The target is the ribosomal silencing factor RsfS from Eubacteriales.

Target sequence: MKLEAIEQFAAVAVDSLEDKRAIDVEVLKVTPKTTLADVFIVATGTSNTHIKTLAASVEEKLKEVHNLRPHHIEGLEAQNWVLLDYGDLIVHLMLEEDRMFYNLESLWRTSLQQV

Starting minibinder sequence: SKEERKKASRKLLKALFKELENSDPSSPEGPKVAIKVIKKLIKWLEKQEPTPLYDQIKKQLKRLLFEVKNGIPKSIKVTFIFLKLVIAVALQQL

Every structure here is a computed model, and every binding outcome is a prediction rather than a measurement.

What does p.Gln56Phe, in the binder's third helix, do to the starting design? Predicted binding is reduced. Gln56 only grazes the target's Asn103, Ser106 and Leu107, and the phenylalanine variant cannot be placed reliably, so contacts do not explain the loss. The starting design remains the reference, the best design so far, on which the next trial is built.

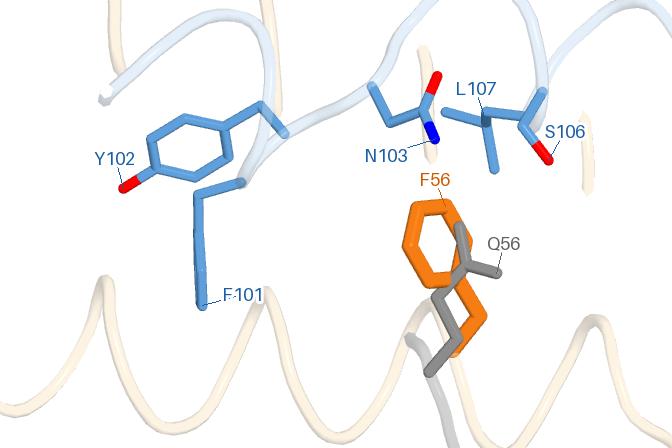
The p.Gln56Phe edit, with the old side chain gray, the new one orange, and target residues including Asn103, Ser106 and Leu107 blue. Dashes in these pictures mark polar contacts in a single prediction; some don't hold up in repeat predictions, and the text doesn't count them.

How does p.Lys77Gly, in the fourth helix, fare? It comes out ahead in the prediction and becomes the reference. Lys77 hydrogen-bonds to target His72, rests against Glu74 and forms a salt bridge with Asp85. Glycine merely brushes Glu74, which binder Val78 now packs against. Possibly, confining a long, charged side chain here costs more than its polar contacts repay.

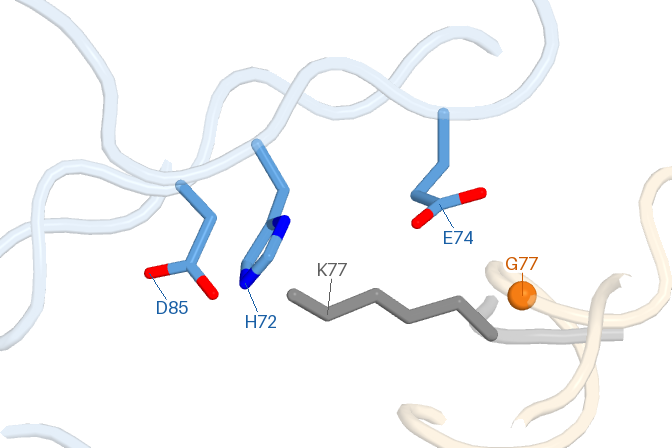
The p.Lys77Gly edit beside target His72, Glu74 and Asp85.

What follows from p.Ser75Tyr, in the loop before that helix? The edit is predicted to be harmful and is dropped. Serine hydrogen-bonds to target Glu74, whereas tyrosine only skims Glu74 and Trp81, and binder Val78 loses its contact with Glu74. The ring seems to give up a polar bond without finding a surface to settle on.

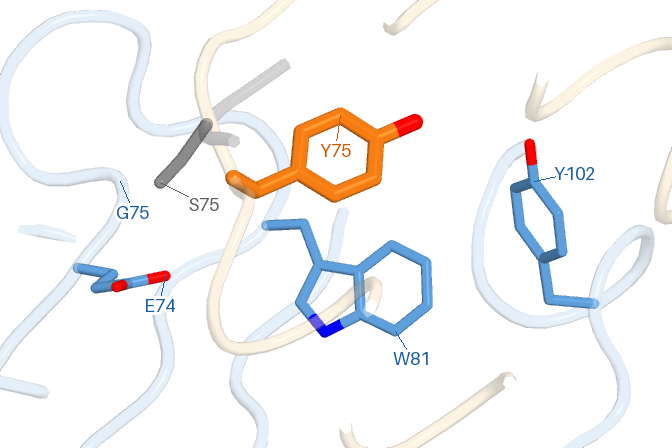
The p.Ser75Tyr edit with target Glu74, Gly75, Trp81 and Tyr102.

What happens with p.Gly77Tyr/p.Phe82Val, both in the fourth helix? The pair falls behind in the prediction. Tyr77 lies against target His72, Glu74, Leu83 and Asp85, hydrogen-bonding to the last. Meanwhile, binder Phe82 spans target Trp81, Tyr102, Leu104 and Leu107, of which valine keeps only Trp81. Lost hydrophobic packing may outweigh the new contacts, or bulk at 77 may itself be costly. Neither edit is kept.

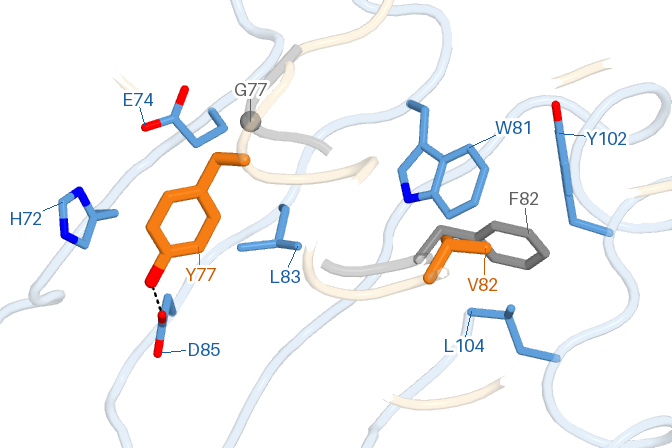
The p.Gly77Tyr/p.Phe82Val edits among target residues including His72, Trp81, Asp85 and Tyr102.

How does the third helix take p.Gln60Ala/p.Glu67Asn? Predicted binding is reduced, and the reference stands. Gln60 packs against target Phe101 and Tyr102 and hydrogen-bonds to their backbone, while alanine retains only the Tyr102 packing. Asn67 removes a negative charge near target Asp98 but also loses glutamate's hydrogen bond to Tyr102. Both shorter side chains surrender polar bonds, so either could be responsible.

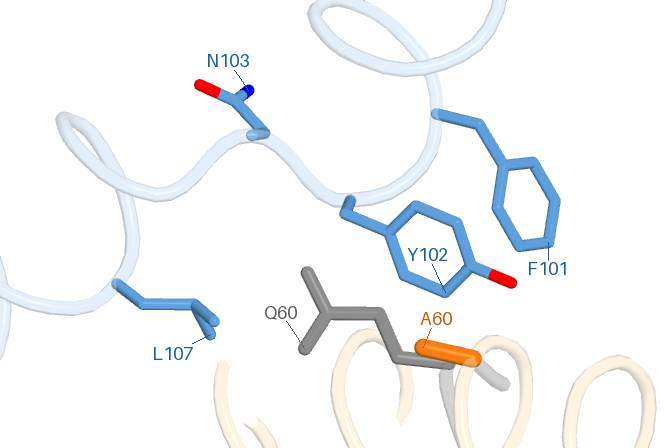
The p.Gln60Ala edit with target Phe101, Tyr102, Asn103 and Leu107.

What about p.Pro73Ser/p.Leu85Pro, which removes a proline from the loop and puts one in the fourth helix? It comes out far behind in the prediction and is discarded. Ser73 trades a backbone hydrogen bond to target Asn80 for contact with Ala78. Binder Leu85 sits against target Phe40 and Trp108, whereas proline meets Leu36 and Trp108. Binder Leu53 also loses target Thr110. Proline's tendency to disrupt helices is a plausible cause, though this trial does not isolate it.

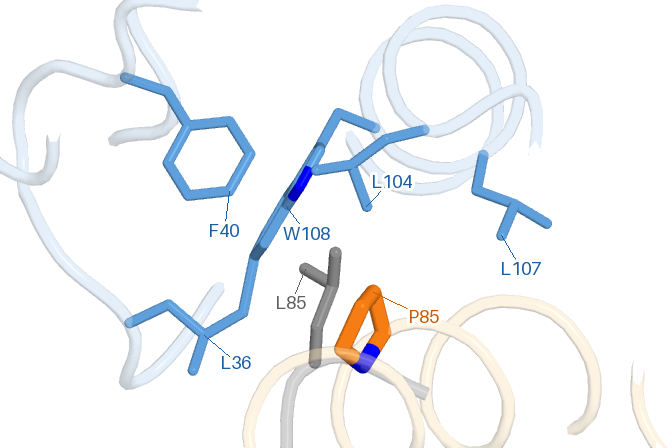
The p.Leu85Pro edit near target residues including Leu36, Phe40 and Trp108.

Where does p.Lys59Arg/p.Pro73Leu, in the third helix and the following loop, leave the design? Predicted binding is essentially unchanged, as is the reference. Either side chain at 59 only grazes target Phe101. Leu73 loses the backbone bond to target Asn80 and hardly reaches Ala78, while binder Lys74 gains contact with target Trp81. Pro73 thus appears replaceable, which adds to the suspicion on Pro85 in the previous trial.

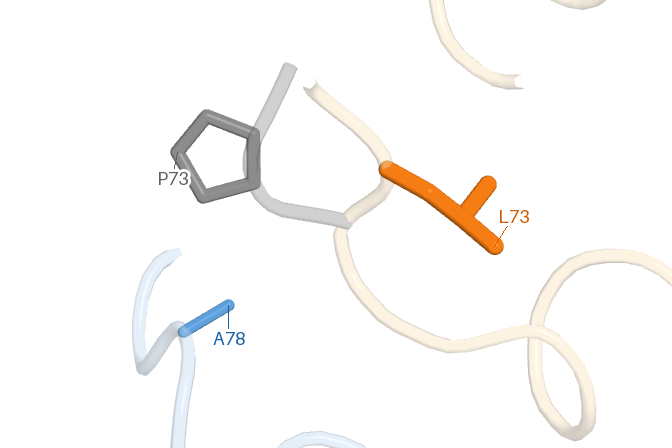
The p.Pro73Leu edit beside target Ala78.

What is the effect of p.Leu53Tyr, in the third helix? It is predicted to be harmless, with no gain to carry forward. Leucine contacts target Leu107 and Thr110. Tyrosine keeps only Leu107, and elsewhere binder Phe17 meets target Leu36. The position seems to have room for a ring without benefiting from one.

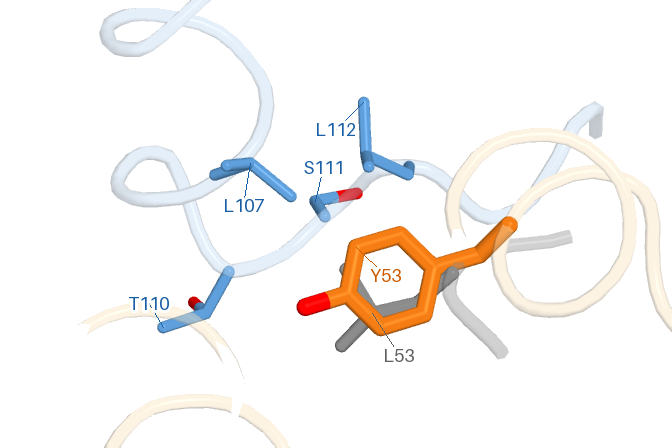
The p.Leu53Tyr edit with target Leu107, Thr110, Ser111 and Leu112.

How does the fourth helix respond to p.Leu85Glu? Predicted binding is greatly improved, making this the new reference. Glutamate preserves leucine's packing against target Phe40 and Trp108, adds Leu36, and hydrogen-bonds to His92 and Trp108. Binder Val78 also gains target Leu83. This largely hydrophobic patch contains ring nitrogens that can donate hydrogen bonds, so glutamate probably suits it twice over: its carbon stem packs, and its carboxylate accepts bonds that leucine cannot.

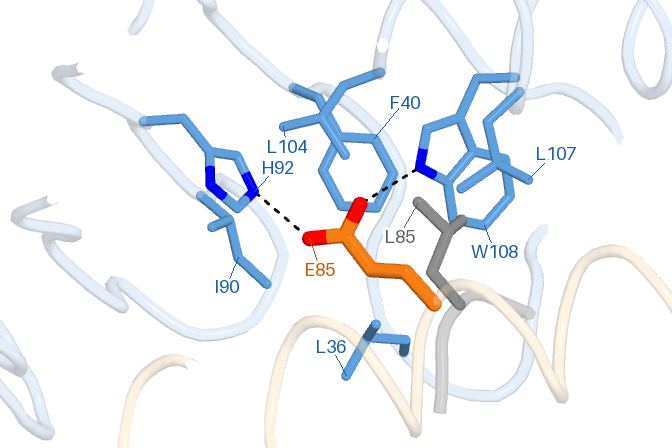
The p.Leu85Glu edit among target residues including Leu36, Phe40, His92 and Trp108.

And p.Glu85Asp, which keeps the charge on a side chain one carbon shorter? It is predicted to be very harmful, so glutamate stays. Aspartate still packs against and bonds to target Trp108, but loses Leu36, Phe40 and His92. Binder Leu53, Val78 and Val89 also lose their respective contacts with target Leu107, Leu83 and Trp108. Charge alone is apparently insufficient without the reach.

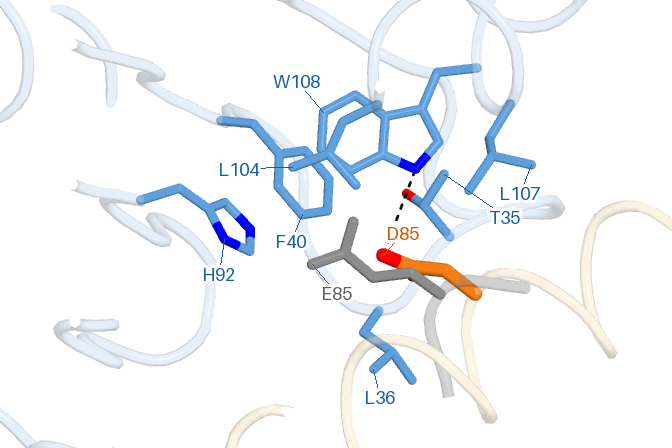
The p.Glu85Asp edit with nearby target residues including Phe40, His92 and Trp108.

What comes of p.Phe17Leu/p.Leu64Ala, in the first and third helices? Predicted binding is sharply reduced, and both edits are dropped. Position 17 loses a faint touch on target Thr35. Binder Leu64 rests on target Tyr102, which alanine scarcely reaches. Binder Gln60 also lets go of target Phe101, and binder Leu53 of target Leu107, although binder Lys74 gains target Trp81 and Tyr102. Leu64 may help seat the third helix, but shrinking Phe17 could also disturb the binder's fold.

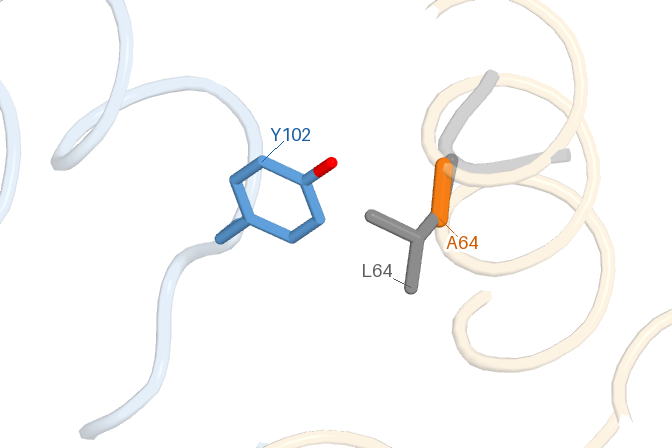
The p.Leu64Ala edit beside target Tyr102.

How does p.Ile81Met/p.Gln92Ile, in the fourth helix, compare? The pair is predicted to be helpful, and both edits join the reference. Met81 keeps isoleucine's contact with target Leu83 and extends to Ile90. Binder Gln92 skims several target residues, including Thr34 and Trp108, whereas isoleucine settles against Lys33. Binder Phe17 gains target Leu36, and binder Leu53 and Gln93 make new contacts with target Ser111. Closer nonpolar packing may explain the gain, but neither edit can be credited alone.

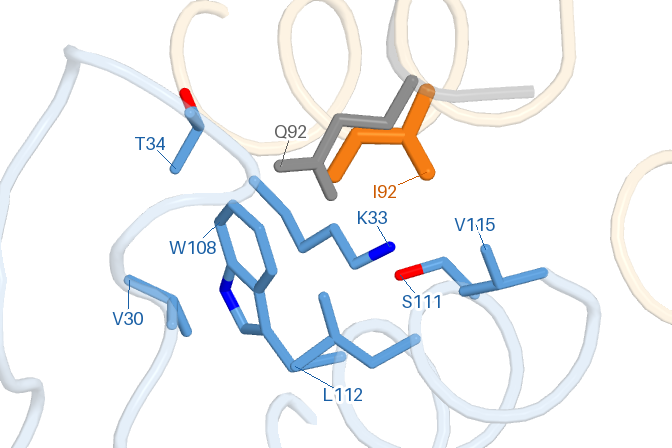
The p.Gln92Ile edit near target residues including Lys33, Thr34, Trp108 and Ser111.

What if two valines in that helix turn polar, through p.Val78His/p.Val89Ser? The variant lands far behind in the prediction and is set aside. His78 keeps target Glu74 and Trp81 and bonds to the Trp81 backbone, but loses Leu83. Binder Val89 packs against target Leu107, Trp108 and Ser111, while serine loses Trp108 and hydrogen-bonds to the other two. Binder Arg63 loses its salt bridges to target Glu97 and Asp98, and binder Leu64 parts from target Tyr102. The added hydrogen bonds seem a poor exchange for these losses.

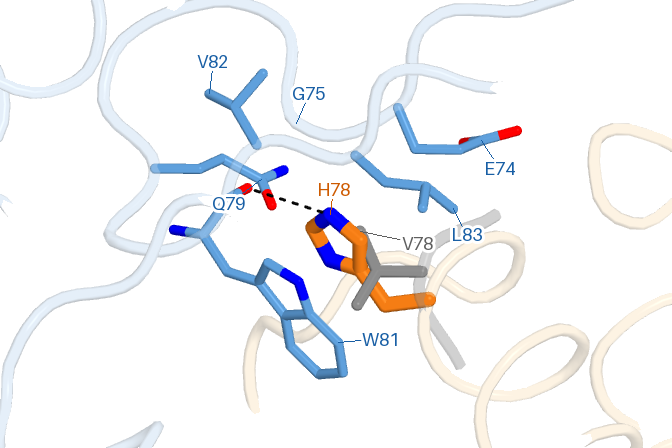
The p.Val78His edit among target residues including Glu74, Trp81 and Leu83.

Does p.Leu53Ile, in the third helix, make a difference? Predicted binding stays about level, and leucine is retained. Isoleucine holds target Leu107 but gives up Thr110 and Ser111. Binder Ile92 now touches Ser111, and binder Gln93 shifts its hydrogen bond from that serine's backbone to its side chain. Leucine, tyrosine and isoleucine all reach target Leu107, which may be enough here.

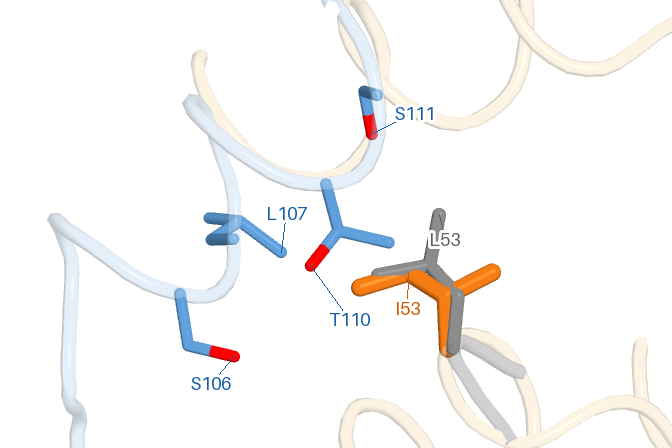
The p.Leu53Ile edit with target Ser106, Leu107, Thr110 and Ser111.

What results from p.Glu67Val/p.Ala88Leu, in the third and fourth helices? Predicted binding is much reduced, so the reference holds. Val67 loses glutamate's hydrogen bond to target Tyr102 and finds no lasting partner. Binder Ala88 fits against target Leu36 and Trp108, but leucine keeps only Leu36. The whole binder shifts, gaining some contacts and losing others, including that of its Gln60 with target Phe101. Crowding at 88 could drive the shift, though the lost bond at 67 may also matter.

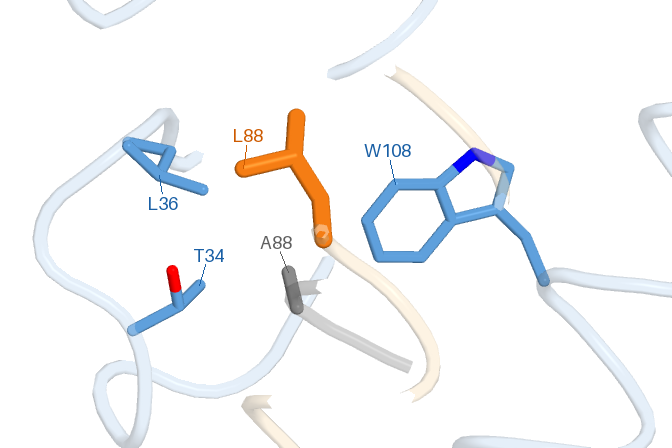
The p.Ala88Leu edit beside target Thr34, Leu36 and Trp108.

What does p.Phe66Asp do in the third helix? It is predicted to be neutral and is not adopted. Neither side chain makes a persistent contact with the target, which probably explains why such a large chemical change matters so little.

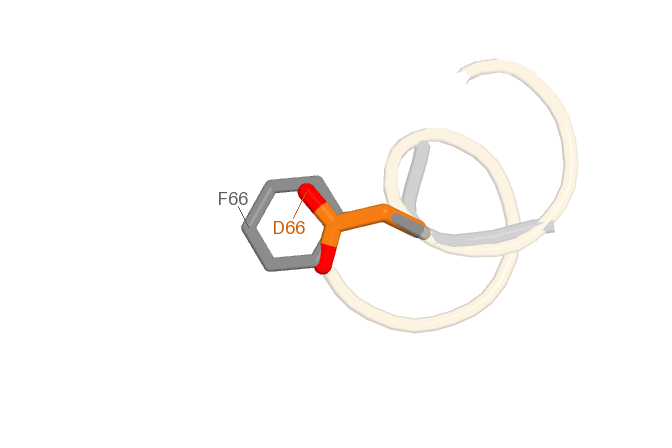
The p.Phe66Asp edit, with no target residue close enough to be drawn.

How does p.Lys59Leu, in the same helix, turn out? It comes out neither ahead nor behind in the prediction, and lysine stays. Like lysine and arginine, leucine only brushes target Phe101, suggesting that the interface makes little use of a charge here.

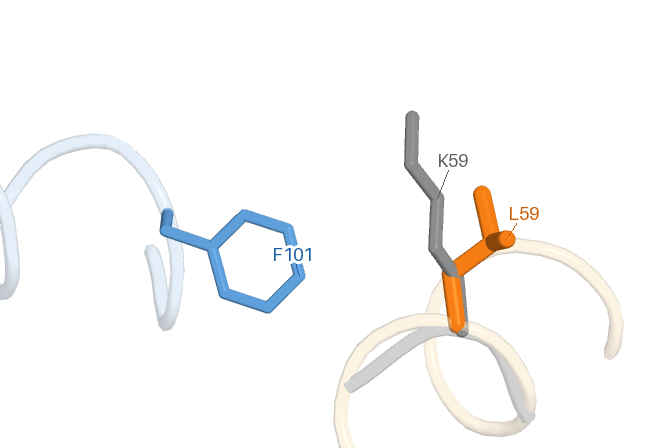
The p.Lys59Leu edit beside target Phe101.

The best design overall carries p.Lys77Gly/p.Ile81Met/p.Leu85Glu/p.Gln92Ile. It comes out far ahead of the start in the prediction, with a confidently modelled interface.

Final sequence: SKEERKKASRKLLKALFKELENSDPSSPEGPKVAIKVIKKLIKWLEKQEPTPLYDQIKKQLKRLLFEVKNGIPKSIGVTFMFLKEVIAVALIQL

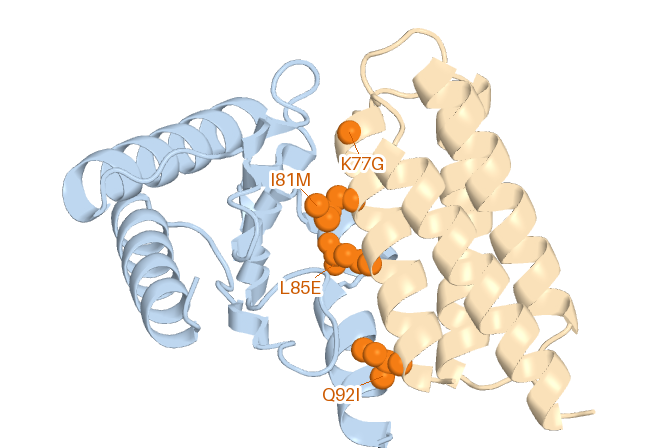
The final complex, with the target pale blue, the binder pale orange, and side chains that differ from the start as orange spheres.

Against RsfS, the predictions favor an interface carried by the binder's third and fourth helices. The clearest preference is glutamate at 85, long enough to pack against target Leu36 and Phe40 while bonding to His92 and Trp108. Glycine is favored over lysine at binder position 77, and serine over tyrosine at 75.

Paired edits suggest, less certainly, keeping the surrounding binder face nonpolar: valines at 78 and 89, methionine at 81, phenylalanine at 82, a small alanine at 88 and isoleucine at 92. They likewise favor binder Gln60 and Glu67 for hydrogen bonds, and Leu64 for packing, around target Phe101 and Tyr102. Binder positions 53, 59, 66 and 73 each tolerate some change. The predictions argue against aspartate or proline at 85, and against giving up hydrophobic packing merely to add polar contacts.